Designing an antibody against SpoVG

A phenylalanine on a β-strand, flanked by lysines, arginines and glutamates, marks this site on septation protein SpoVG from unclassified Elusimicrobiota. The binder is an antibody Fv. All structures, and all judgments of whether binding rises, falls or holds, are computed rather than measured.

Target: MEITEVRITPRPEEKLKAYVDITLDSCFVVHNIRIVKLEKGLRVFMPARKKEDGTYKEIAHPITSDFRKRLEEKILAAYETKSKEIA

Starting design: VH: QVQLVQSGAEVKKPGSSVKVSCKASGGTSDDVVYSWVRQAPGQGLEWMGGIRLYNEEINYAQKFQGRVTITADESTSTAYMELSSLRSEDTAVYYCARRDPYYSRTPSGSLTRKEIWGQGTTVTVSS VL: QSALTQPASVSASPGQSITISCTGTSSDIGDDDDVSWYQQHPGKAPKLLIFDVSRRPSGVSHRFSGSKSGNTASLTISGLQAEDEADYYCSSEASSTRRVFGTGTKVTVL

Here is the predicted structure of the unmutated complex.
Amino acid sequence: MEITEVRITPRPEEKLKAYVDITLDSCFVVHNIRIVKLEKGLRVFMPARKKEDGTYKEIAHPITSDFRKRLEEKILAAYETKSKEIA
Amino acid sequence: QVQLVQSGAEVKKPGSSVKVSCKASGGTSDDVVYSWVRQAPGQGLEWMGGIRLYNEEINYAQKFQGRVTITADESTSTAYMELSSLRSEDTAVYYCARRDPYYSRTPSGSLTRKEIWGQGTTVTVSS
Amino acid sequence: QSALTQPASVSASPGQSITISCTGTSSDIGDDDDVSWYQQHPGKAPKLLIFDVSRRPSGVSHRFSGSKSGNTASLTISGLQAEDEADYYCSSEASSTRRVFGTGTKVTVL
Repeated sequence: MEITEVRITPRPEEKLKAYVDITLDSCFVVHNIRIVKLEKGLRVFMPARKKEDGTYKEIAHPITSDFRKRLEEKILAAYETKSKEIA
Repeated sequence: QVQLVQSGAEVKKPGSSVKVSCKASGGTSDDVVYSWVRQAPGQGLEWMGGIRLYNEEINYAQKFQGRVTITADESTSTAYMELSSLRSEDTAVYYCARRDPYYSRTPSGSLTRKEIWGQGTTVTVSS
Repeated sequence: QSALTQPASVSASPGQSITISCTGTSSDIGDDDDVSWYQQHPGKAPKLLIFDVSRRPSGVSHRFSGSKSGNTASLTISGLQAEDEADYYCSSEASSTRRVFGTGTKVTVL
């Protein structure tokens, strides 16, 4: 499974840094991925719905550790590139 | 091979607090979940709370909200659970469990989950 | 949230099959929660038998199988053996950091 496009929409906020869309194998899109600044640095949050008990349940996400790492690396690299273009 | 070693047994008086540690040795993972589960003598498993280090997400069972605090120190690979305002009903074995939020592949390509449990920490609350 | 409901005990003879039910609600098991099953022998930590409803971790016997229908999950142990005598717990995971256990089932091998 290939990540064929990463689209970064930057946000001028303290914690929420960007919305992200990814395209998989040139045929399937995932919306509402977020880049969030936490104390330990930038983290990638998958799209989630809020359950009645206040818990967030991811609705689209990697299921294996190796794909999760590849996805994170591609998203954060794209964010870095986008940030340099705006600067 | 990741192993979890918990701190030793404790005897506490009512009204005091206890802090149990859970140290992971071996393994490397940037995204882990620690769970705390207790079991009173002769009783079932009771989930207390969990923490996912990657996104700093923490949840507590409603029963323990306000009395339990779960933390982790990534530099020492150690998770902690602190329970305050102890009562005799809090006498139990306290377990930590650690897993990746994601699955691993076996050599045959099947999906598996790596989940490990500590040996348990007995906390006795007596007057 | 309330504990998931399991039968208190189940017994059968060696070689038979048993099924343990785990009943929740439309907001947990019925809301596509990840369901796990654990085995616990006396004095030991729980051991994961089943995750994500029906998947077996490496090293777990094919005699253990899991399923779900509506608000009820089930664990089946086929070819019952003496070492299967233990306590069994289901668990429903609302997220990676929030879960609930079932009430537990004591399995006795006659």

Numbering is sequential along each chain. Binder residues are marked VH or VL; unmarked residues are the target's. The starting design is the first lead.

Problem 1. VH E56 in CDR-H2 rests against L38 and K40, near the like-charged E39. VL S95 in CDR-L3 grazes T55 and Y56. Is predicted binding enhanced by VH E56Q with VL S95D?

Solution. No, diminished. Both new side chains make only glancing contact, and VH R52 loses its salt bridge to E58. Removing a repulsion may not repay the lost packing, but the two substitutions are not separated here.

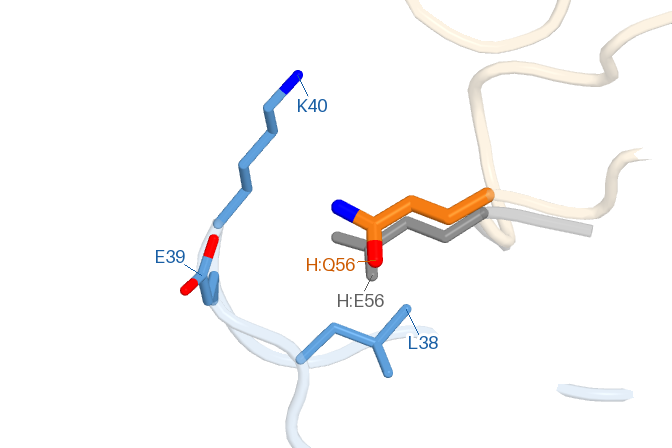
VH E56Q near L38, E39 and K40, with the old side chain gray, the new one orange and target residues blue. These views use one predicted model apiece and draw its polar contacts as dashes; the text follows the consensus of the predictions, so the two can differ.

Problem 2. VH Y102 in CDR-H3 lies against P62, I63, T64 and R68. Is VH Y102G predicted to bind better, worse or the same as the current lead?

Solution. About the same, so the lead stays. Glycine only brushes I63 and S65, suggesting that the ring contributes less than its contacts imply.

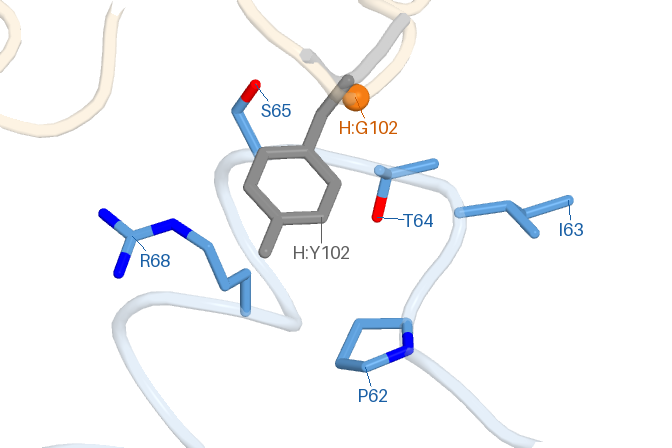
VH Y102G with P62, I63, T64, S65 and R68.

Problem 3. VL S95 lightly touches T55 and Y56. Is VL S95D alone tolerated without loss of predicted affinity?

Solution. No, affinity is expected to fall. The aspartate still only grazes those residues, although VL D32 gains a salt bridge to R49. An unpaired charge may be costly here, which could also explain trial 1.

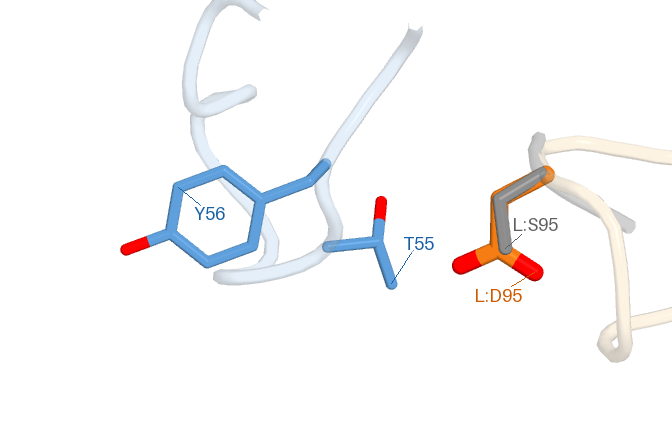
VL S95D beside T55 and Y56.

Problem 4. VL D32 in CDR-L1 makes a backbone hydrogen bond to K57, and VL S95 skims T55 and Y56. Would VL D32S with VL S95K help or hurt the modelled interaction?

Solution. Hurt. The new serine has no steady contact, the lysine merely brushes K51, and VL R98 loses its packing with T55. Removing an acid and adding a base probably both suit this lysine-rich stretch poorly.

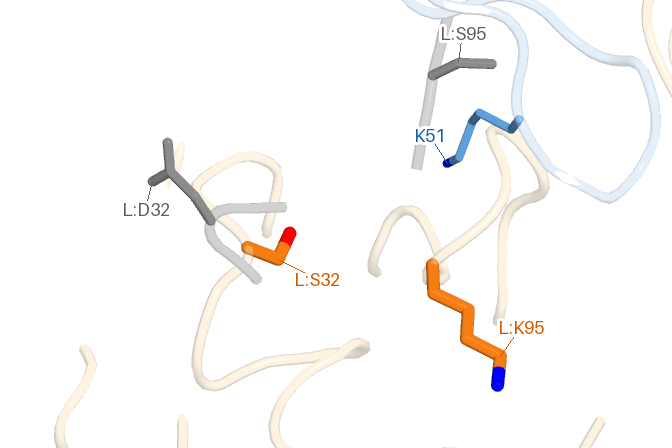
VL S95K and VL D32S near K51, with the old binder laid onto the new pose.

Problem 5. The ring of VH Y102 meets P62, I63, T64 and R68. Does VH Y102F enhance predicted binding?

Solution. No, it is essentially unaltered, and the lead stands. Phenylalanine keeps those contacts and adds S65, which also gains a hydrogen bond from VH D100. Like glycine, it suggests a permissive position.

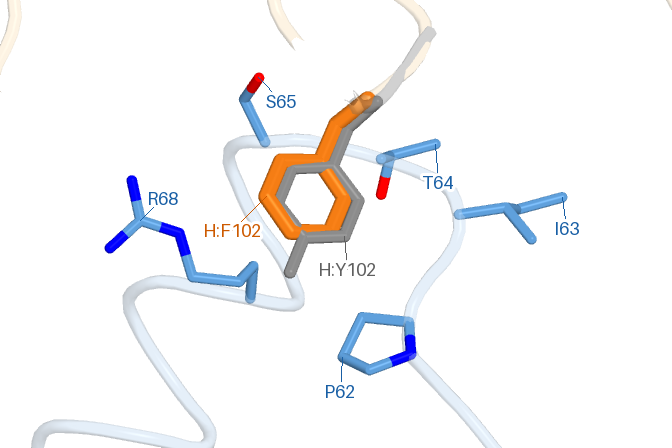
VH Y102F with P62, I63, T64, S65 and R68.

Problem 6. In CDR-H2, VH Y54 nestles against R43 and E72, hydrogen bonding to E72, to the V44 backbone and, through its own backbone, to R43. VH N55 touches F45. Is VH Y54W with VH N55D predicted to be better, worse or the same?

Solution. Worse. Tryptophan holds R43 and reaches F45 but loses the V44 and E72 bonds, while aspartate only grazes L38 and F45. Salt bridges to R68 and E58 also vanish. The missing hydroxyl and a charge beside F45 are both plausible causes.

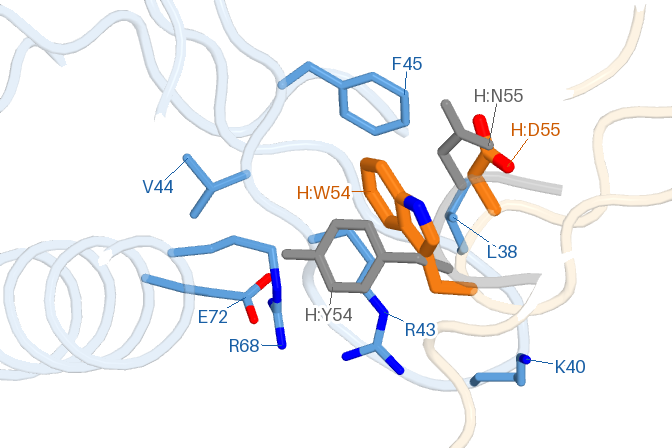
VH Y54W and VH N55D with R43, V44, F45 and E72.

Problem 7. VL R98 in CDR-L3 leans on T55 and hydrogen bonds to it. Is VL R98K tolerated without loss of predicted affinity?

Solution. Yes, with affinity about unchanged, so the lead is kept. Lysine still leans on T55 and trades the hydrogen bond for a salt bridge to D53, apparently an even exchange.

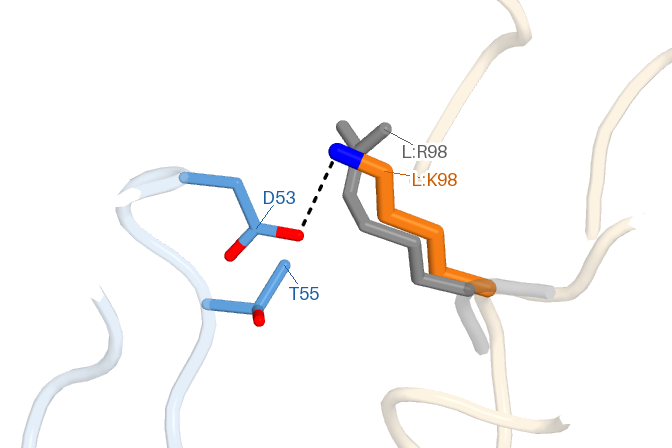
VL R98K with D53 and T55.

Problem 8. VH V33 in CDR-H1 and VH S110 in CDR-H3 have no steady target contact. Would VH V33T with VH S110D help or hurt predicted binding?

Solution. Help, and the pair enters the current lead. Neither new residue holds the target, but VH D100 bonds to S65 and VL R98 pairs with D53, while VH E74 loses its packing with K40. The effect is probably indirect, through loop shape or overall charge, and neither substitution can be credited alone.

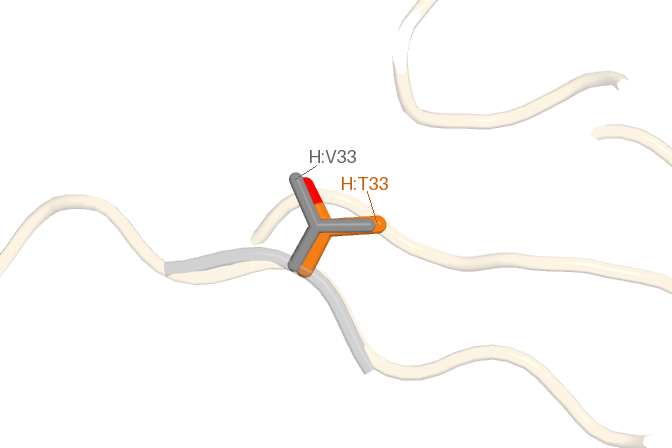
VH V33T, with no target residue close enough to draw.

Problem 9. VL D32 bonds through its backbone to K57. Is predicted binding enhanced by VL D32N?

Solution. No, diminished. Asparagine has no steady contact, and in the same loop VL S27 loses its bond to K51 and VL D31 its salt bridge to R49. VH D31 gains a salt bridge to R68. As with serine earlier, losing the charge may loosen CDR-L1 from this basic patch.

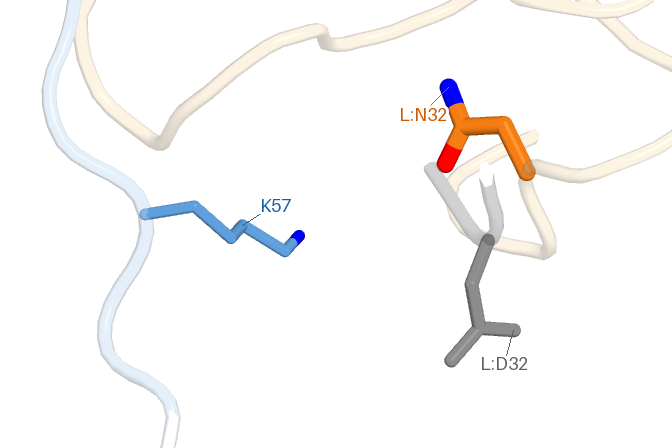
VL D32N near K57.

Problem 10. VH Y54 engages R43, V44 and E72, and VL S27 in CDR-L1 makes a backbone bond to K51. Is VH Y54E with VL S27G predicted to be better, worse or the same?

Solution. Far worse. The complex cannot be placed reliably, so no new contacts can be read. Glutamate would remove the ring and put a like charge near E72, though glycine might also loosen CDR-L1.

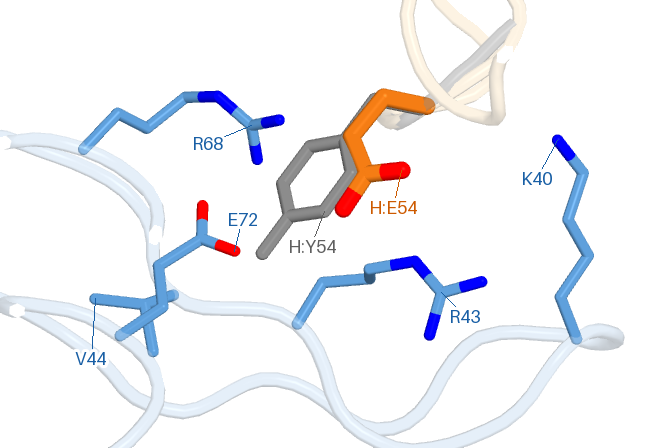
VH Y54E with K40, R43, V44, R68 and E72.

Problem 11. VH D31 in CDR-H1 just reaches R68, and VL D33 in CDR-L1 forms salt bridges with K51 and K57. Is VH D31F with VL D33Q tolerated without loss of predicted affinity?

Solution. No, affinity is expected to drop. Phenylalanine settles against R68, but glutamine only skims the lysines, and VL D31 lets go of R49. Lost charge pairing is a likely cause, though neither substitution is tested alone.

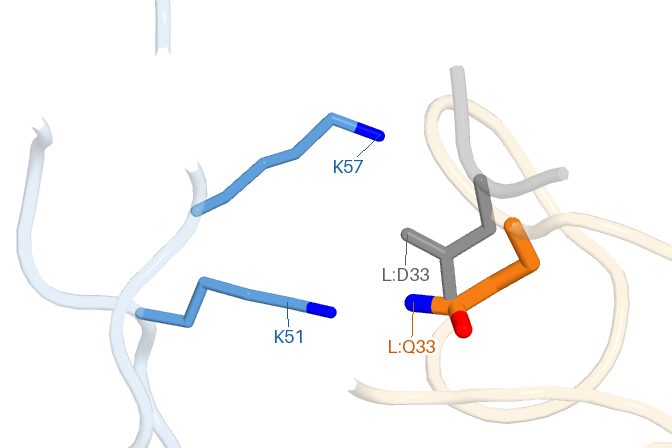
VL D33Q with K51 and K57.

Problem 12. VH N55 sits against F45. Would VH N55Y help or hurt the modelled interaction?

Solution. Help, and it joins the current lead. Tyrosine keeps the F45 contact and bonds to the V44 backbone, while VH E56 gains bonds to the E39 and K40 backbones. A ring with a polar tip seems to suit both the phenylalanine and the exposed strand, outweighing lost contacts that include the VL D33 salt bridge to K57.

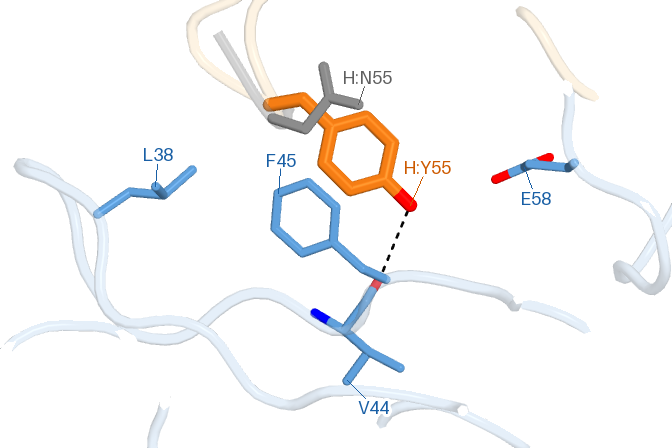
VH N55Y with L38, V44, F45 and E58.

Problem 13. VH Y54 holds R43, V44 and E72, and VH Y55 meets V44 and F45. Is predicted binding enhanced by VH Y54T with VH Y55L?

Solution. No, greatly diminished. Threonine touches R43 and leucine touches F45, but the hydrogen bonds of both tyrosines are gone. Packing by smaller side chains appears insufficient.

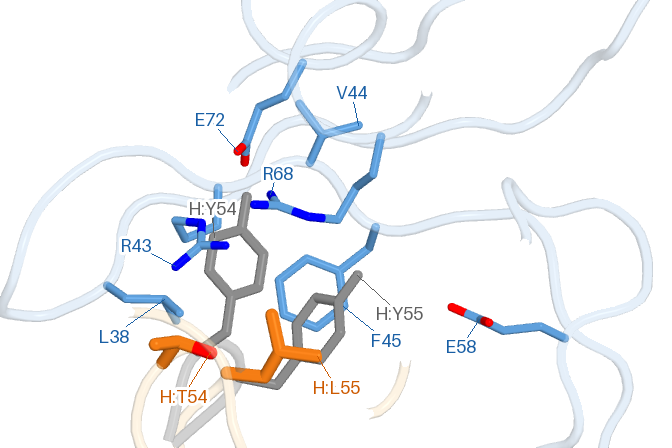
VH Y54T and VH Y55L with R43, V44, F45 and E72.

Problem 14. VH S108 in CDR-H3 makes no lasting target contact. Is VH S108G predicted to be better, worse or the same?

Solution. About the same, and it is not kept. Glycine makes no lasting contact either, so this side chain probably matters little.

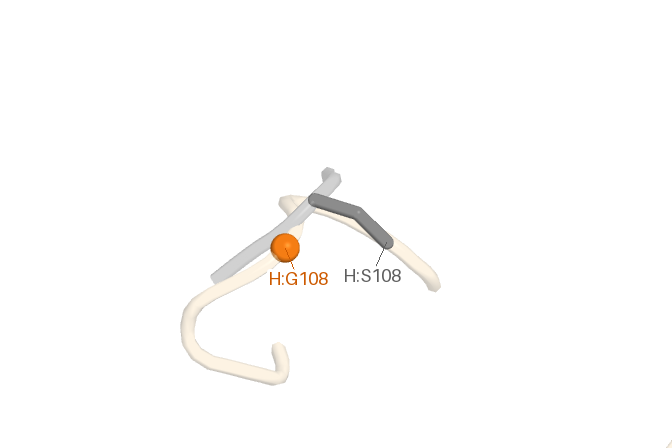
VH S108G, with no target residue near enough to show.

Problem 15. VH Y55 touches F45 and bonds to the V44 backbone, while VL S27 now only grazes K51 and E52. Is VH Y55R with VL S27P tolerated without loss of predicted affinity?

Solution. No, some is expected to be lost. Arginine keeps F45 and pairs with E58 but gives up the V44 bond. Proline has no steady contact, and VL D32 loses its packing with K57. Either the missing ring or a stiffened CDR-L1 could be responsible.

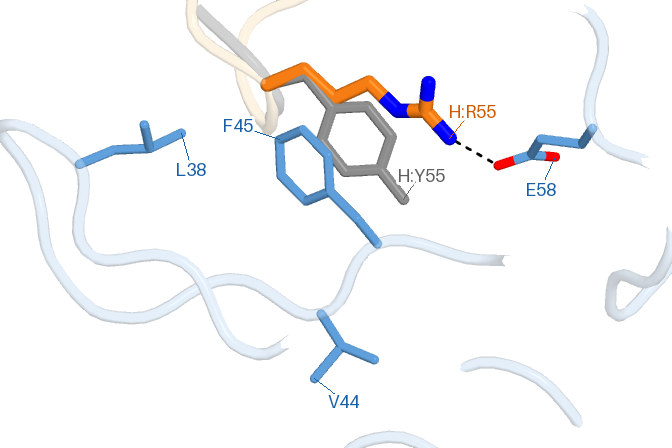
VH Y55R with L38, V44, F45 and E58.

Problem 16. VH D31 lies at the fringe of R68. Would VH D31N help or hurt predicted binding?

Solution. Hurt. Asparagine stays at that fringe, VH Y55 swaps its V44 bond for one to E58, and VH E56 loses its packing with K40. The acid may attract R68 even without close contact, which also fits trial 11.

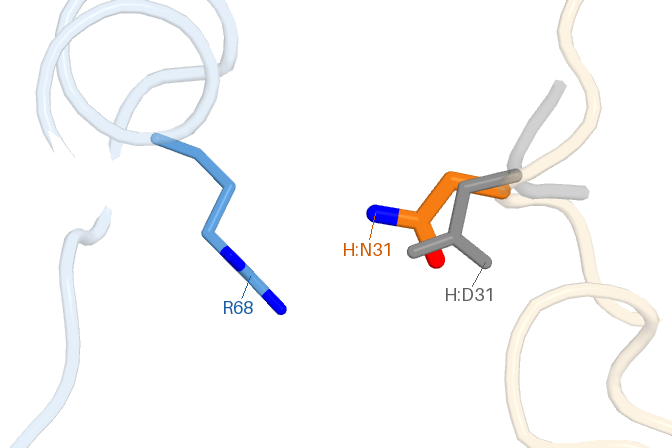
VH D31N near R68.

Problem 17. VH P101 and VH P107 in CDR-H3 have no steady target contact. Is predicted binding enhanced by VH P101Q with VH P107E?

Solution. Yes, enhanced, and both enter the current lead. Neither holds the target directly. VH R52 pairs with E58, VH Y55 exchanges its V44 bond for bonds to E58 and the M46 backbone, and VH Y102 leaves P62 and I63. Removing prolines may let the loop reseat, but the contacts do not settle the cause.

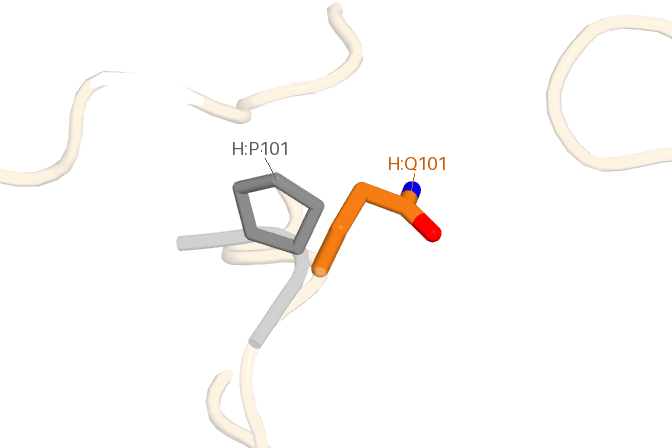
VH P101Q, with no target residue within drawing range.

Problem 18. VL A94 in CDR-L3 makes a backbone hydrogen bond to K51. Is VL A94N predicted to be better, worse or the same?

Solution. About the same, so the lead stays. Asparagine bonds to D53 instead, seemingly replacing one polar contact with its equal.

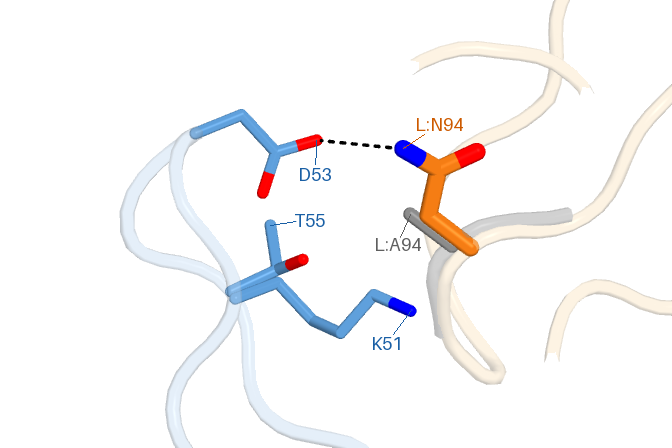
VL A94N with K51, D53 and T55.

The best design comes from trial 17 and carries VH V33T, VH N55Y, VH P101Q, VH P107E and VH S110D. It is predicted to bind far better than the start, with a confidently modelled interface.

Final design: VH: QVQLVQSGAEVKKPGSSVKVSCKASGGTSDDVTYSWVRQAPGQGLEWMGGIRLYYEEINYAQKFQGRVTITADESTSTAYMELSSLRSEDTAVYYCARRDQYYSRTESGDLTRKEIWGQGTTVTVSS VL: QSALTQPASVSASPGQSITISCTGTSSDIGDDDDVSWYQQHPGKAPKLLIFDVSRRPSGVSHRFSGSKSGNTASLTISGLQAEDEADYYCSSEASSTRRVFGTGTKVTVL

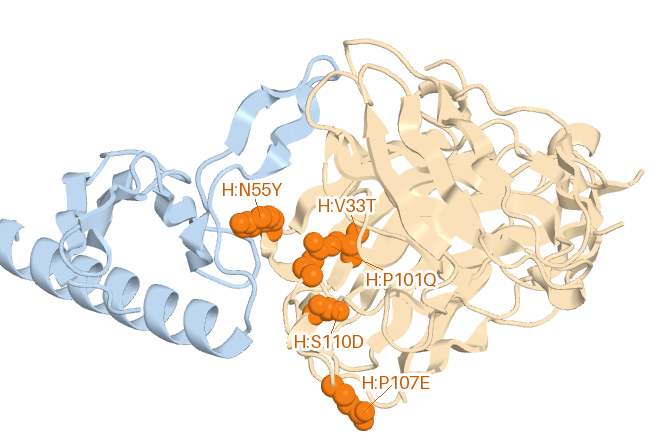
The final complex, with the target pale blue, the binder pale orange and side chains that differ from the start as orange spheres.

The predictions favor two tyrosines in CDR-H2. VH Y54 lies against R43 and bonds to V44 and E72, while VH Y55 covers F45 and bonds to M46, E58 and R68. Beside them, VH R52 pairs with E58 and VH E56 grips the E39 and K40 backbones. The predictions also favor acids, with VL D31 through VL D34 facing R49, K51 and K57, and VH D31 kept near R68.

There is latitude at VH 102, VH 108, VL 94 and VL 98, and substitutions away from direct contact, mostly in CDR-H3, can improve predicted binding. What the predictions advise against is replacing either CDR-H2 tyrosine, neutralizing the acids that face basic residues, or placing a charge at VL 95.